# Residue replacements in a nanobody designed against bacterial thioredoxin

Target, bacterial thioredoxin: MSTVELTKENFDQVVSQNDFVLIDFWASWCGPCRQFAPVYEGASERHQDLVFAKVDTEAQPELAAAFEIRSIPTLMIVRENVAVFSQPGALPEPALEDVIGQARGLDMDEVRKSIEDAQ

Starting binder, a nanobody numbered sequentially along its chain: QVQLVESGGGLVRPGGSLRLSCAASGSTSGIIIMGWYRQAPGKQRELVARIGLFGTTDYADSVKGRFTISRDNAKNAVYLQMNSLKPEDTAVYYCNAEQLRIHGNNYWGQGTQVTVSS

Computed backbone of the complex, before any changes:
């Protein structure tokens, strides 16, 4: 198992101490979340250099509220404390791999500069 | 966009205390880190204290044991309790917020002056 449960107890540490974190916001009652789970787990085994985190929105309502999660599943990708992807909906494996590949290819200096220039 | 407004600065004698406050308003979802930085005349801005969404703290060595950062997520506010103040703590203190969402940014307040003088 290559995924980590993200909770209010470890959120600050996990996000601050890792340069590439994916976050799956999910709940056990959510059918599409259950269909996405094996896709996400499979990706976690193929990309062991990345942190694959999961937030159980039923167990962690404060986390879900902090990000205003209104639809599950929602996938967020964080690189170097910058959210570079955030989208609701279950992704099939090819789409998840494509999104991961695009996130890996980002020049984070350019991303941060673009955010600063947009101020 | 997020707006940060500091308050609580002022003049205090060595050994005294001040409490700084910073309130965030606007589109505040995704603010995961809030903190205080300071800048003395002729020096670079330096970290004083940071606090994560759920209370994880980080302090500059020069203030450990004297300063305490705290956060009220319901009010989108961060506070800095400054005790045992020294002349070398004299600076403009800036509130900072880091927002983790698409198009989120790193936001700064206008600063509040703290002067420690006999």
């Amino acid at each position: 198992m290559s995924t980590v449960e993200l909770t209010k107890e470890n959120f600050d540490q996990v996000v601050s101490q890792n340069d590439f974190v994916l976050i799956d916001f999910w709940a056990s009652w959510c059918g599409p979340c259950r269909q996405f789970a094996p896709v996400y787990e499979g990706a976690s085994e193929r990309h062991q250099d990345l942190v694959f985190a999961k937030v159980d929105t039923e167990a962690q309502p404060e986390l879900a509220a902090a990000f205003e999660i209104r639809s599950i599943p929602t996938l967020m990708i964080v690189r170097e404390n910058v959210a570079v992807f955030s989208q609701p909906g279950a992704l099939p494996e090819p789409a998840l791999e494509d999104v991961i590949g695009q996130a890996r290819g980002l020049d984070m200096d350019e991303v941060r500069k673009s955010i600063e220039d947009a101020q | 966009q997020v707006q940060l407004v500091e308050s609580g600065g002022g003049l205090v004698r060595p050994g005294g205390s001040l409490r700084l406050s910073c309130a965030a308003s606007g589109s505040t979802s995704g603010i995961i880190i809030m903190g205080w930085y300071r800048q003395a005349p002729g020096k670079q801005r330096e970290l004083v204290a940071r606090i994560g969404l759920f209370g994880t703290t980080d302090y500059a060595d020069s203030v450990k044991g004297r300063f305490t950062i705290s956060r009220d997520n319901a009010k989108n506010a961060v506070y800095l309790q400054m005790n045992s103040l020294k002349p070398e703590d004299t600076a403009v203190y800036y509130c900072n917020a880091e927002q983790l969402r698409i198009h989120g940014n790193n936001y700064w307040g206008q600063g509040t002056q703290v002067t420690v003088s006999s």

All structures and binding outcomes described here are computed, and none is measured.

Variant 1. With the binder replacement phenylalanine 54 to tyrosine, predicted binding worsens relative to the starting design. Phe54, in CDR2, lies against target Lys8, Phe11, Glu62 and Leu63, and its backbone hydrogen bonds to target Asp12. The variant yields no reliable structure, but the added hydroxyl may be hard to accommodate in this partly hydrophobic site.

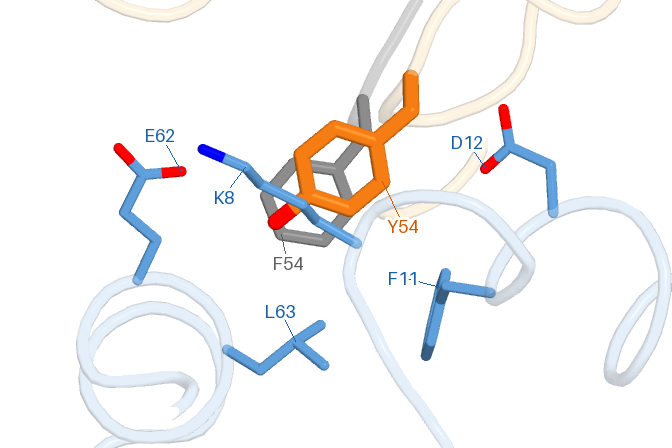
Binder phenylalanine 54 (old side chain, gray) to tyrosine (new, orange), with target Lys8, Phe11, Asp12, Glu62 and Leu63 (blue). Each close-up shows one of several predicted models, with close polar atoms joined by dashes; the text goes by what most predictions agree on, which may be fewer bonds.

Variant 2. After the binder replacements phenylalanine 54 to isoleucine and glycine 55 to arginine, modelled binding deteriorates sharply. Both original residues hydrogen bond to target Asp12 through their backbones, and the new contacts are uncertain. Losing the aromatic ring, crowding the loop with arginine, or both could be responsible.

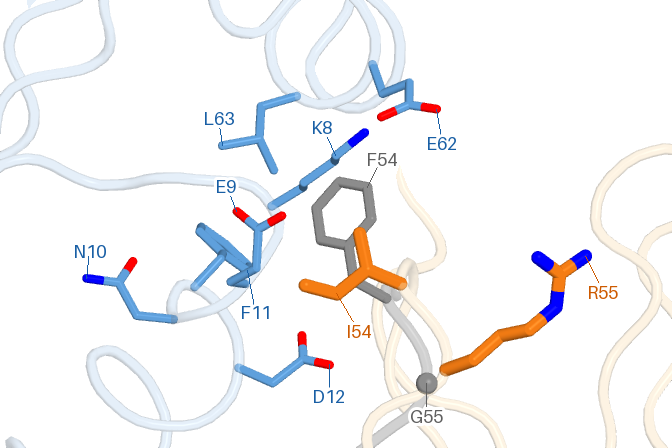
Binder phenylalanine 54 to isoleucine and glycine 55 to arginine, with target Lys8, Phe11, Asp12 and Leu63.

Variant 3. For the binder carrying phenylalanine 54 to glutamine, the predicted result is a large loss of binding relative to the starting design. The complex cannot be modelled with confidence. A flexible, polar amide is presumably a poor substitute for a flat ring against target Phe11 and Leu63.

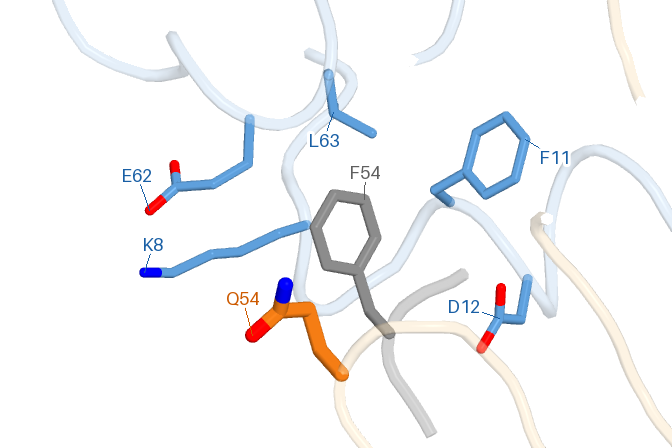
Binder phenylalanine 54 to glutamine, with target Lys8, Phe11, Asp12, Glu62 and Leu63.

Variant 4. If the binder is given glycine 30 to phenylalanine, it is expected to bind worse. Gly30, in CDR1, forms a backbone-to-backbone hydrogen bond with target Ala66. The position of the new ring is unresolved, but such a close approach to a helix may leave little room for a side chain.

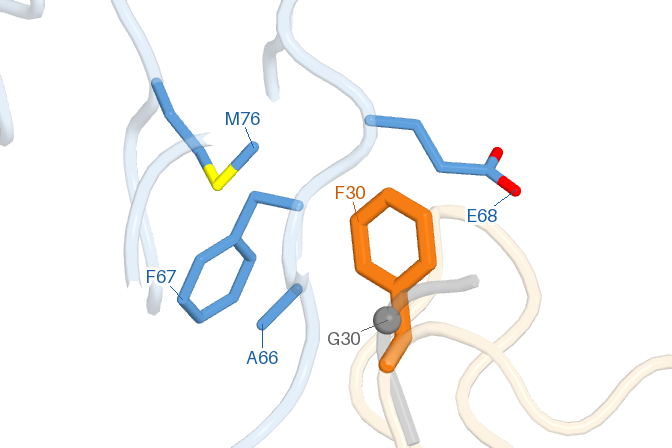
Binder glycine 30 to phenylalanine, with target Ala66, Phe67, Glu68 and Met76.

Variant 5. The binder with asparagine 105 to alanine is predicted to bind more loosely than the starting design. Asn105, in CDR3, rests against target Ile115 and Gln119, hydrogen bonding to Gln119 and to the backbone of Ile115. No dependable structure emerges for the variant, though alanine is probably too short to pack against this end of the target's last helix.

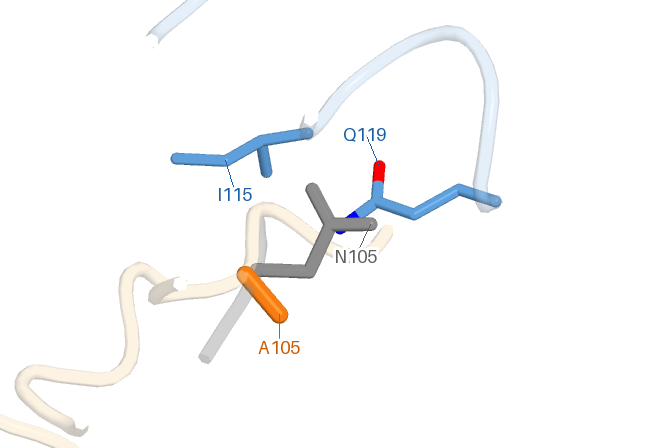
Binder asparagine 105 to alanine, with target Ile115 and Gln119.

Variant 6. With leucine 53 to isoleucine introduced, the binder's computed affinity falls steeply. Leu53, in CDR2, contacts target Phe11 and Ala66 while its backbone hydrogen bonds to target Asp12. The isoleucine cannot be placed reliably. Because the two residues match in size and are both hydrophobic, the loss suggests that branching next to the backbone suits this site poorly.

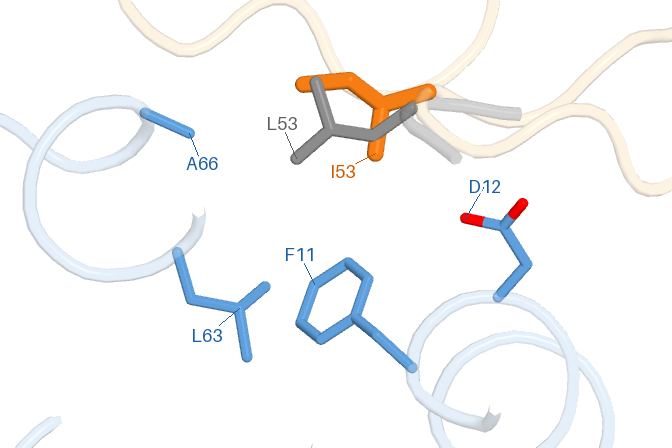
Binder leucine 53 to isoleucine, with target Phe11, Asp12, Leu63 and Ala66.

Variant 7. With the binder replacements serine 29 to threonine and phenylalanine 54 to leucine, predicted binding worsens greatly. Ser29, in CDR1, originally lies against target Glu68, and the contacts of both new residues are uncertain. Their effects cannot be separated, although the result agrees with the earlier losses on removing the Phe54 ring.

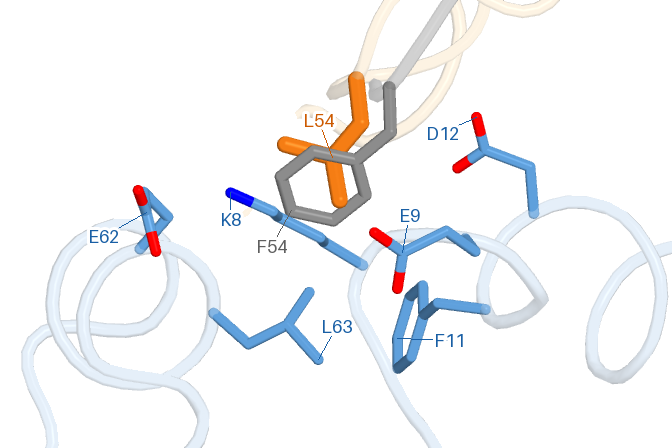
Binder phenylalanine 54 to leucine, with target Lys8, Phe11, Asp12, Glu62 and Leu63.

Variant 8. After the binder replacement histidine 103 to glycine, modelled binding improves. His103, in CDR3, has no consistent target contact, and Gly103 only grazes target Ile115 and Gln119. Nearby, binder Ile102 gains packing against target Ala83, while binder Asn105 loses its hydrogen bond to target Gln119. The benefit may be indirect, with glycine letting the loop settle more comfortably. This variant becomes the best design so far.

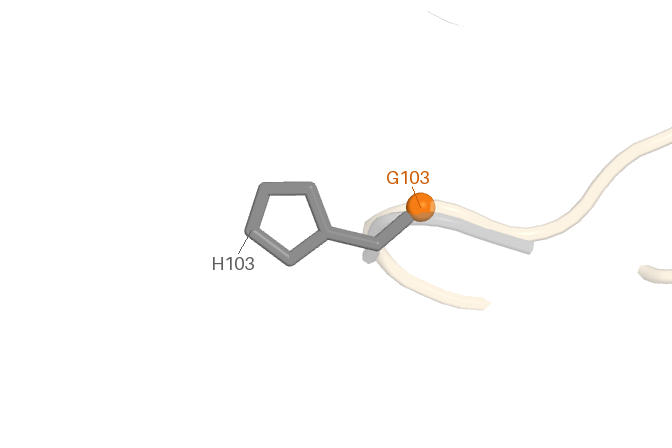
Binder histidine 103 to glycine, with no target residue near enough to be drawn.

Variant 9. For the binder carrying glycine 103 to aspartate, the predicted result is roughly parity with the best design so far. The faint contacts with target Ile115 and Gln119 disappear, so they appear to matter little. The preceding gain may therefore owe more to removing histidine than to glycine's flexibility. Gly103 is retained.

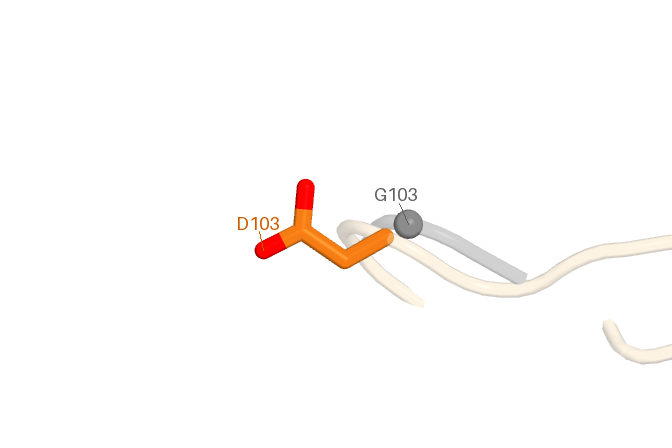
Binder glycine 103 to aspartate, with no target residue near enough to be drawn.

Variant 10. If the binder is given arginine 101 to glutamine, it is expected to bind about as well as the best design so far. Either residue at this CDR3 position merely brushes target Ala83, suggesting that the positive charge contributes little. Arg101 stays.

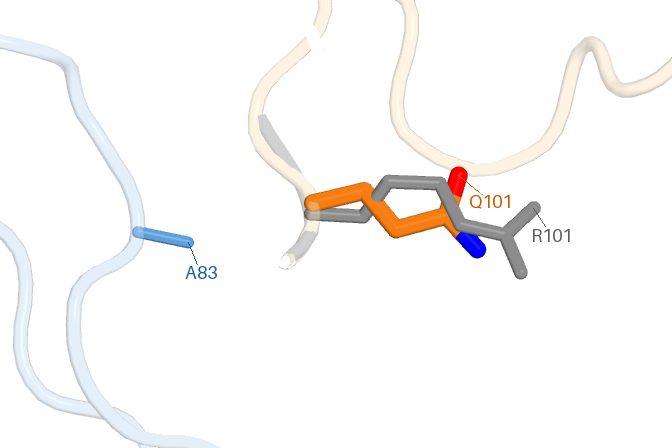
Binder arginine 101 to glutamine, with target Ala83.

Variant 11. The binder with isoleucine 32 to phenylalanine and isoleucine 102 to asparagine is predicted to bind more loosely than the best design so far. Ile32, in CDR1, meets target Phe11 and Phe67, and Ile102, in CDR3, lies along the target strand from Ala83 to Ser86. Without a trustworthy model of the variant, crowding at position 32 and lost hydrophobic packing at 102 both remain plausible.

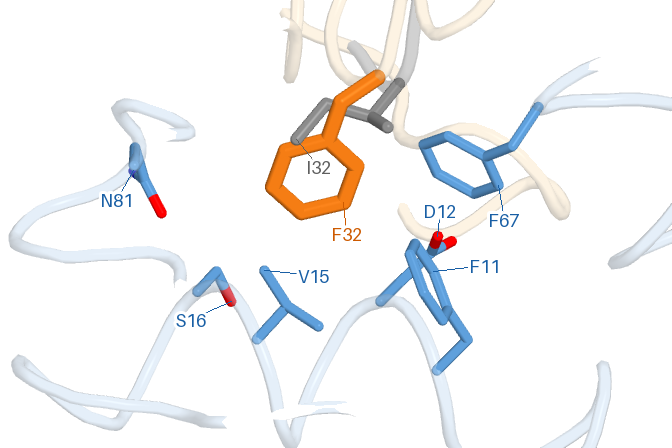
Binder isoleucine 32 to phenylalanine, with target Phe11, Val15, Phe67 and Asn81.

Variant 12. With glycine 30 to aspartate and asparagine 105 to histidine introduced, the binder's computed affinity falls sharply. The new arrangement is uncertain. Aspartate could disturb the backbone hydrogen bond to target Ala66 or repel nearby target Glu68, and histidine could upset packing against target Ile115 and Gln119. Neither effect is isolated.

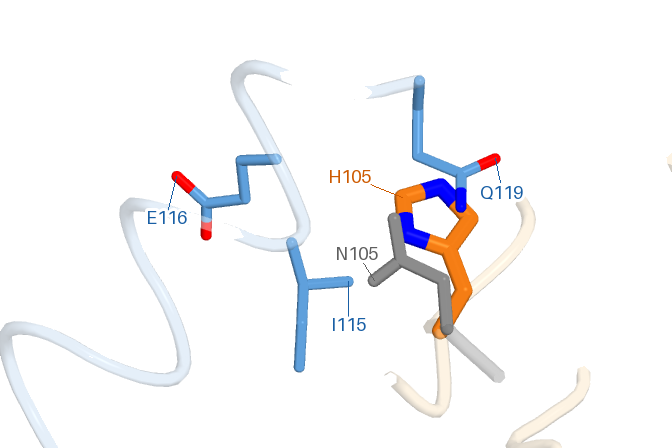
Binder asparagine 105 to histidine, with target Ile115, Glu116 and Gln119.

Variant 13. With the binder replacement leucine 100 to methionine, predicted binding improves. Leu100, in CDR3, contacts target Phe67, Val78, Asn81, Val82 and Ala83. Methionine keeps the first three, gives up the last two and reaches target Phe11, while binder Ile32 gains contact with target Asn81. An unbranched, flexible side chain may conform better to this largely hydrophobic surface. Met100 joins Gly103 in the best design so far.

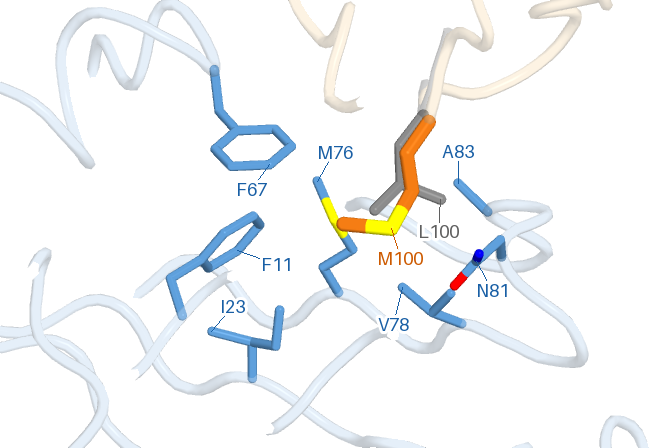
Binder leucine 100 to methionine, with target Phe11, Phe67, Val78, Asn81 and Ala83.

Variant 14. After the binder replacements methionine 100 to tryptophan and isoleucine 102 to asparagine, modelled binding deteriorates greatly. Trp100 exchanges target Phe11 for Val15 and hydrogen bonds to the backbone of target Asn81, but Asn102 scarcely reaches the strand that isoleucine covers. Elsewhere, binder Phe54 gains packing against target Asp12, while binder Ile32 and Asn105 lose target Asn81 and Gln119, respectively. Both variants containing Asn102 fare worse, which points to the strand packing, although neither tests it alone.

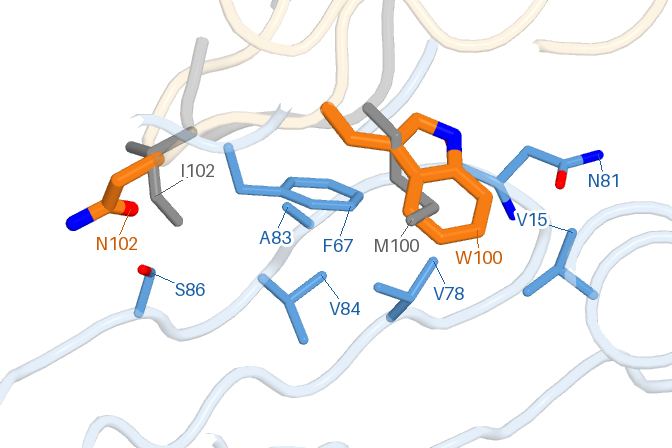
Binder methionine 100 to tryptophan and isoleucine 102 to asparagine, with target Val15, Phe67, Val78, Asn81, Ala83, Val84 and Ser86.

Variant 15. For the binder carrying isoleucine 33 to threonine, predicted binding is comparable to that of the best design so far. This CDR1 position loses only a marginal contact with target Asn81. Binder Ile32 also loses that partner, and binder Met100 shifts from target Phe11 to Val15, so the contacts gained in variant 13 do not clearly explain its advantage. Ile33 is kept.

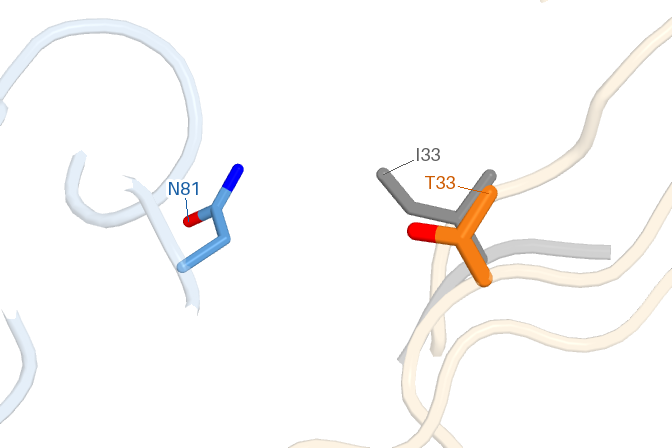
Binder isoleucine 33 to threonine, with target Asn81.

Variant 16. If the binder is given arginine 101 to tryptophan, it is expected to bind far worse. Arginine's slight contact with target Ala83 does not explain this, and the variant has no reliable structure. Since glutamine is tolerated here, the bulk of the indole ring is a likelier cause than the loss of charge.

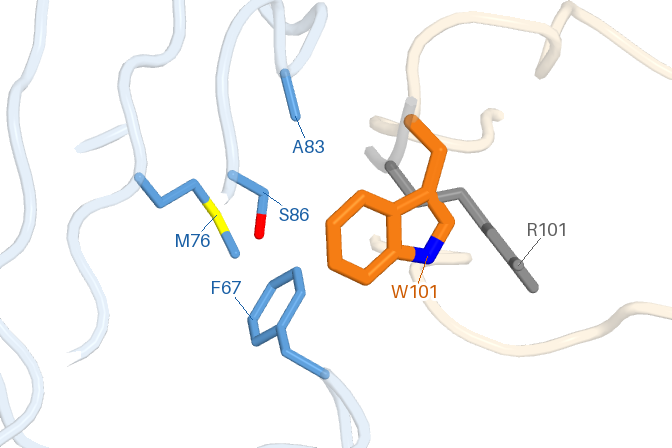
Binder arginine 101 to tryptophan, with target Phe67, Met76, Ala83 and Ser86.

Variant 17. The binder with glycine 52 to phenylalanine and asparagine 105 to tyrosine is predicted to bind far more tightly than the best design so far. In CDR2, Gly52 hardly meets target Asp12, whereas Phe52 covers Asp12, Val15 and Ser16 on the same helix. Tyr105 keeps target Ile115, leaves Gln119 and adds Val82, Arg112 and Glu116. Binder Tyr107 now lies against target Gln119, and binder Met100 moves from target Phe11 to Val15. The rings plausibly extend the buried surface in two separate regions, but their individual contributions are unknown. Both replacements are kept.

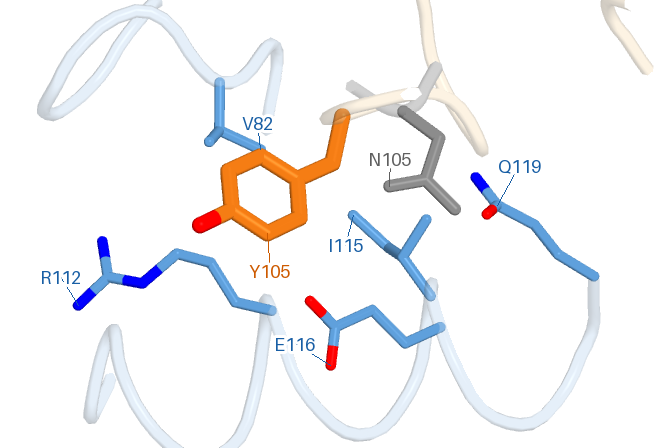
Binder asparagine 105 to tyrosine, with target Val82, Arg112, Ile115, Glu116 and Gln119.

Variant 17 is the best design overall, carrying Phe52, Met100, Gly103 and Tyr105. Its interface is modelled with confidence, and its predicted binding is far better than that of the starting design.

Final binder: QVQLVESGGGLVRPGGSLRLSCAASGSTSGIIIMGWYRQAPGKQRELVARIFLFGTTDYADSVKGRFTISRDNAKNAVYLQMNSLKPEDTAVYYCNAEQMRIGGYNYWGQGTQVTVSS

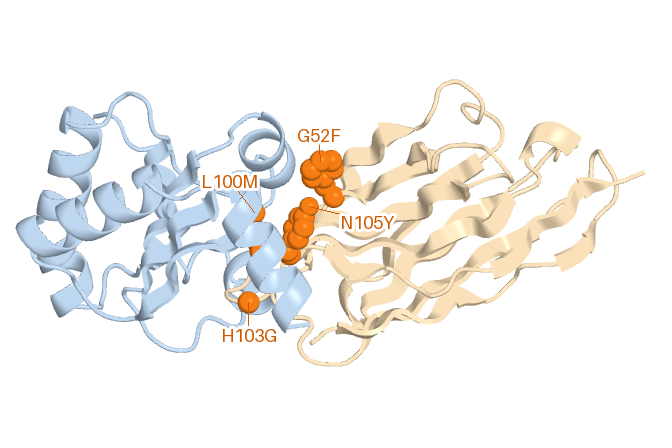
The final complex, with the target pale blue, the binder pale orange and the side chains that differ from the start as orange spheres.

The predictions favor a binder that covers the hydrophobic surface around target Phe11, Val15, Phe67 and Val78 with closely fitting nonpolar side chains. In the binder, this means leucine at 53, phenylalanine at 54 and methionine in preference to leucine at 100, with Ile32 alongside and Ile102 on the adjoining target strand. Hydrogen bonds run from binder residues 53 to 56 to target Asp12, and from binder Gly30 to the backbone of target Ala66. Aromatic residues at binder positions 52 and 105, tested only together, give the largest predicted gain and reach the helices bearing target Val15 and Ile115.

Binder positions with little target contact allow some latitude: 33 accepts threonine, 101 accepts glutamine, and 103 favors glycine or aspartate over histidine. The predictions argue against replacing Phe54 even with tyrosine, moving the side-chain branch at 53, adding a large ring at 30 or 101, or trimming 105 to alanine. Less certainly, they also disfavor a polar residue at 102.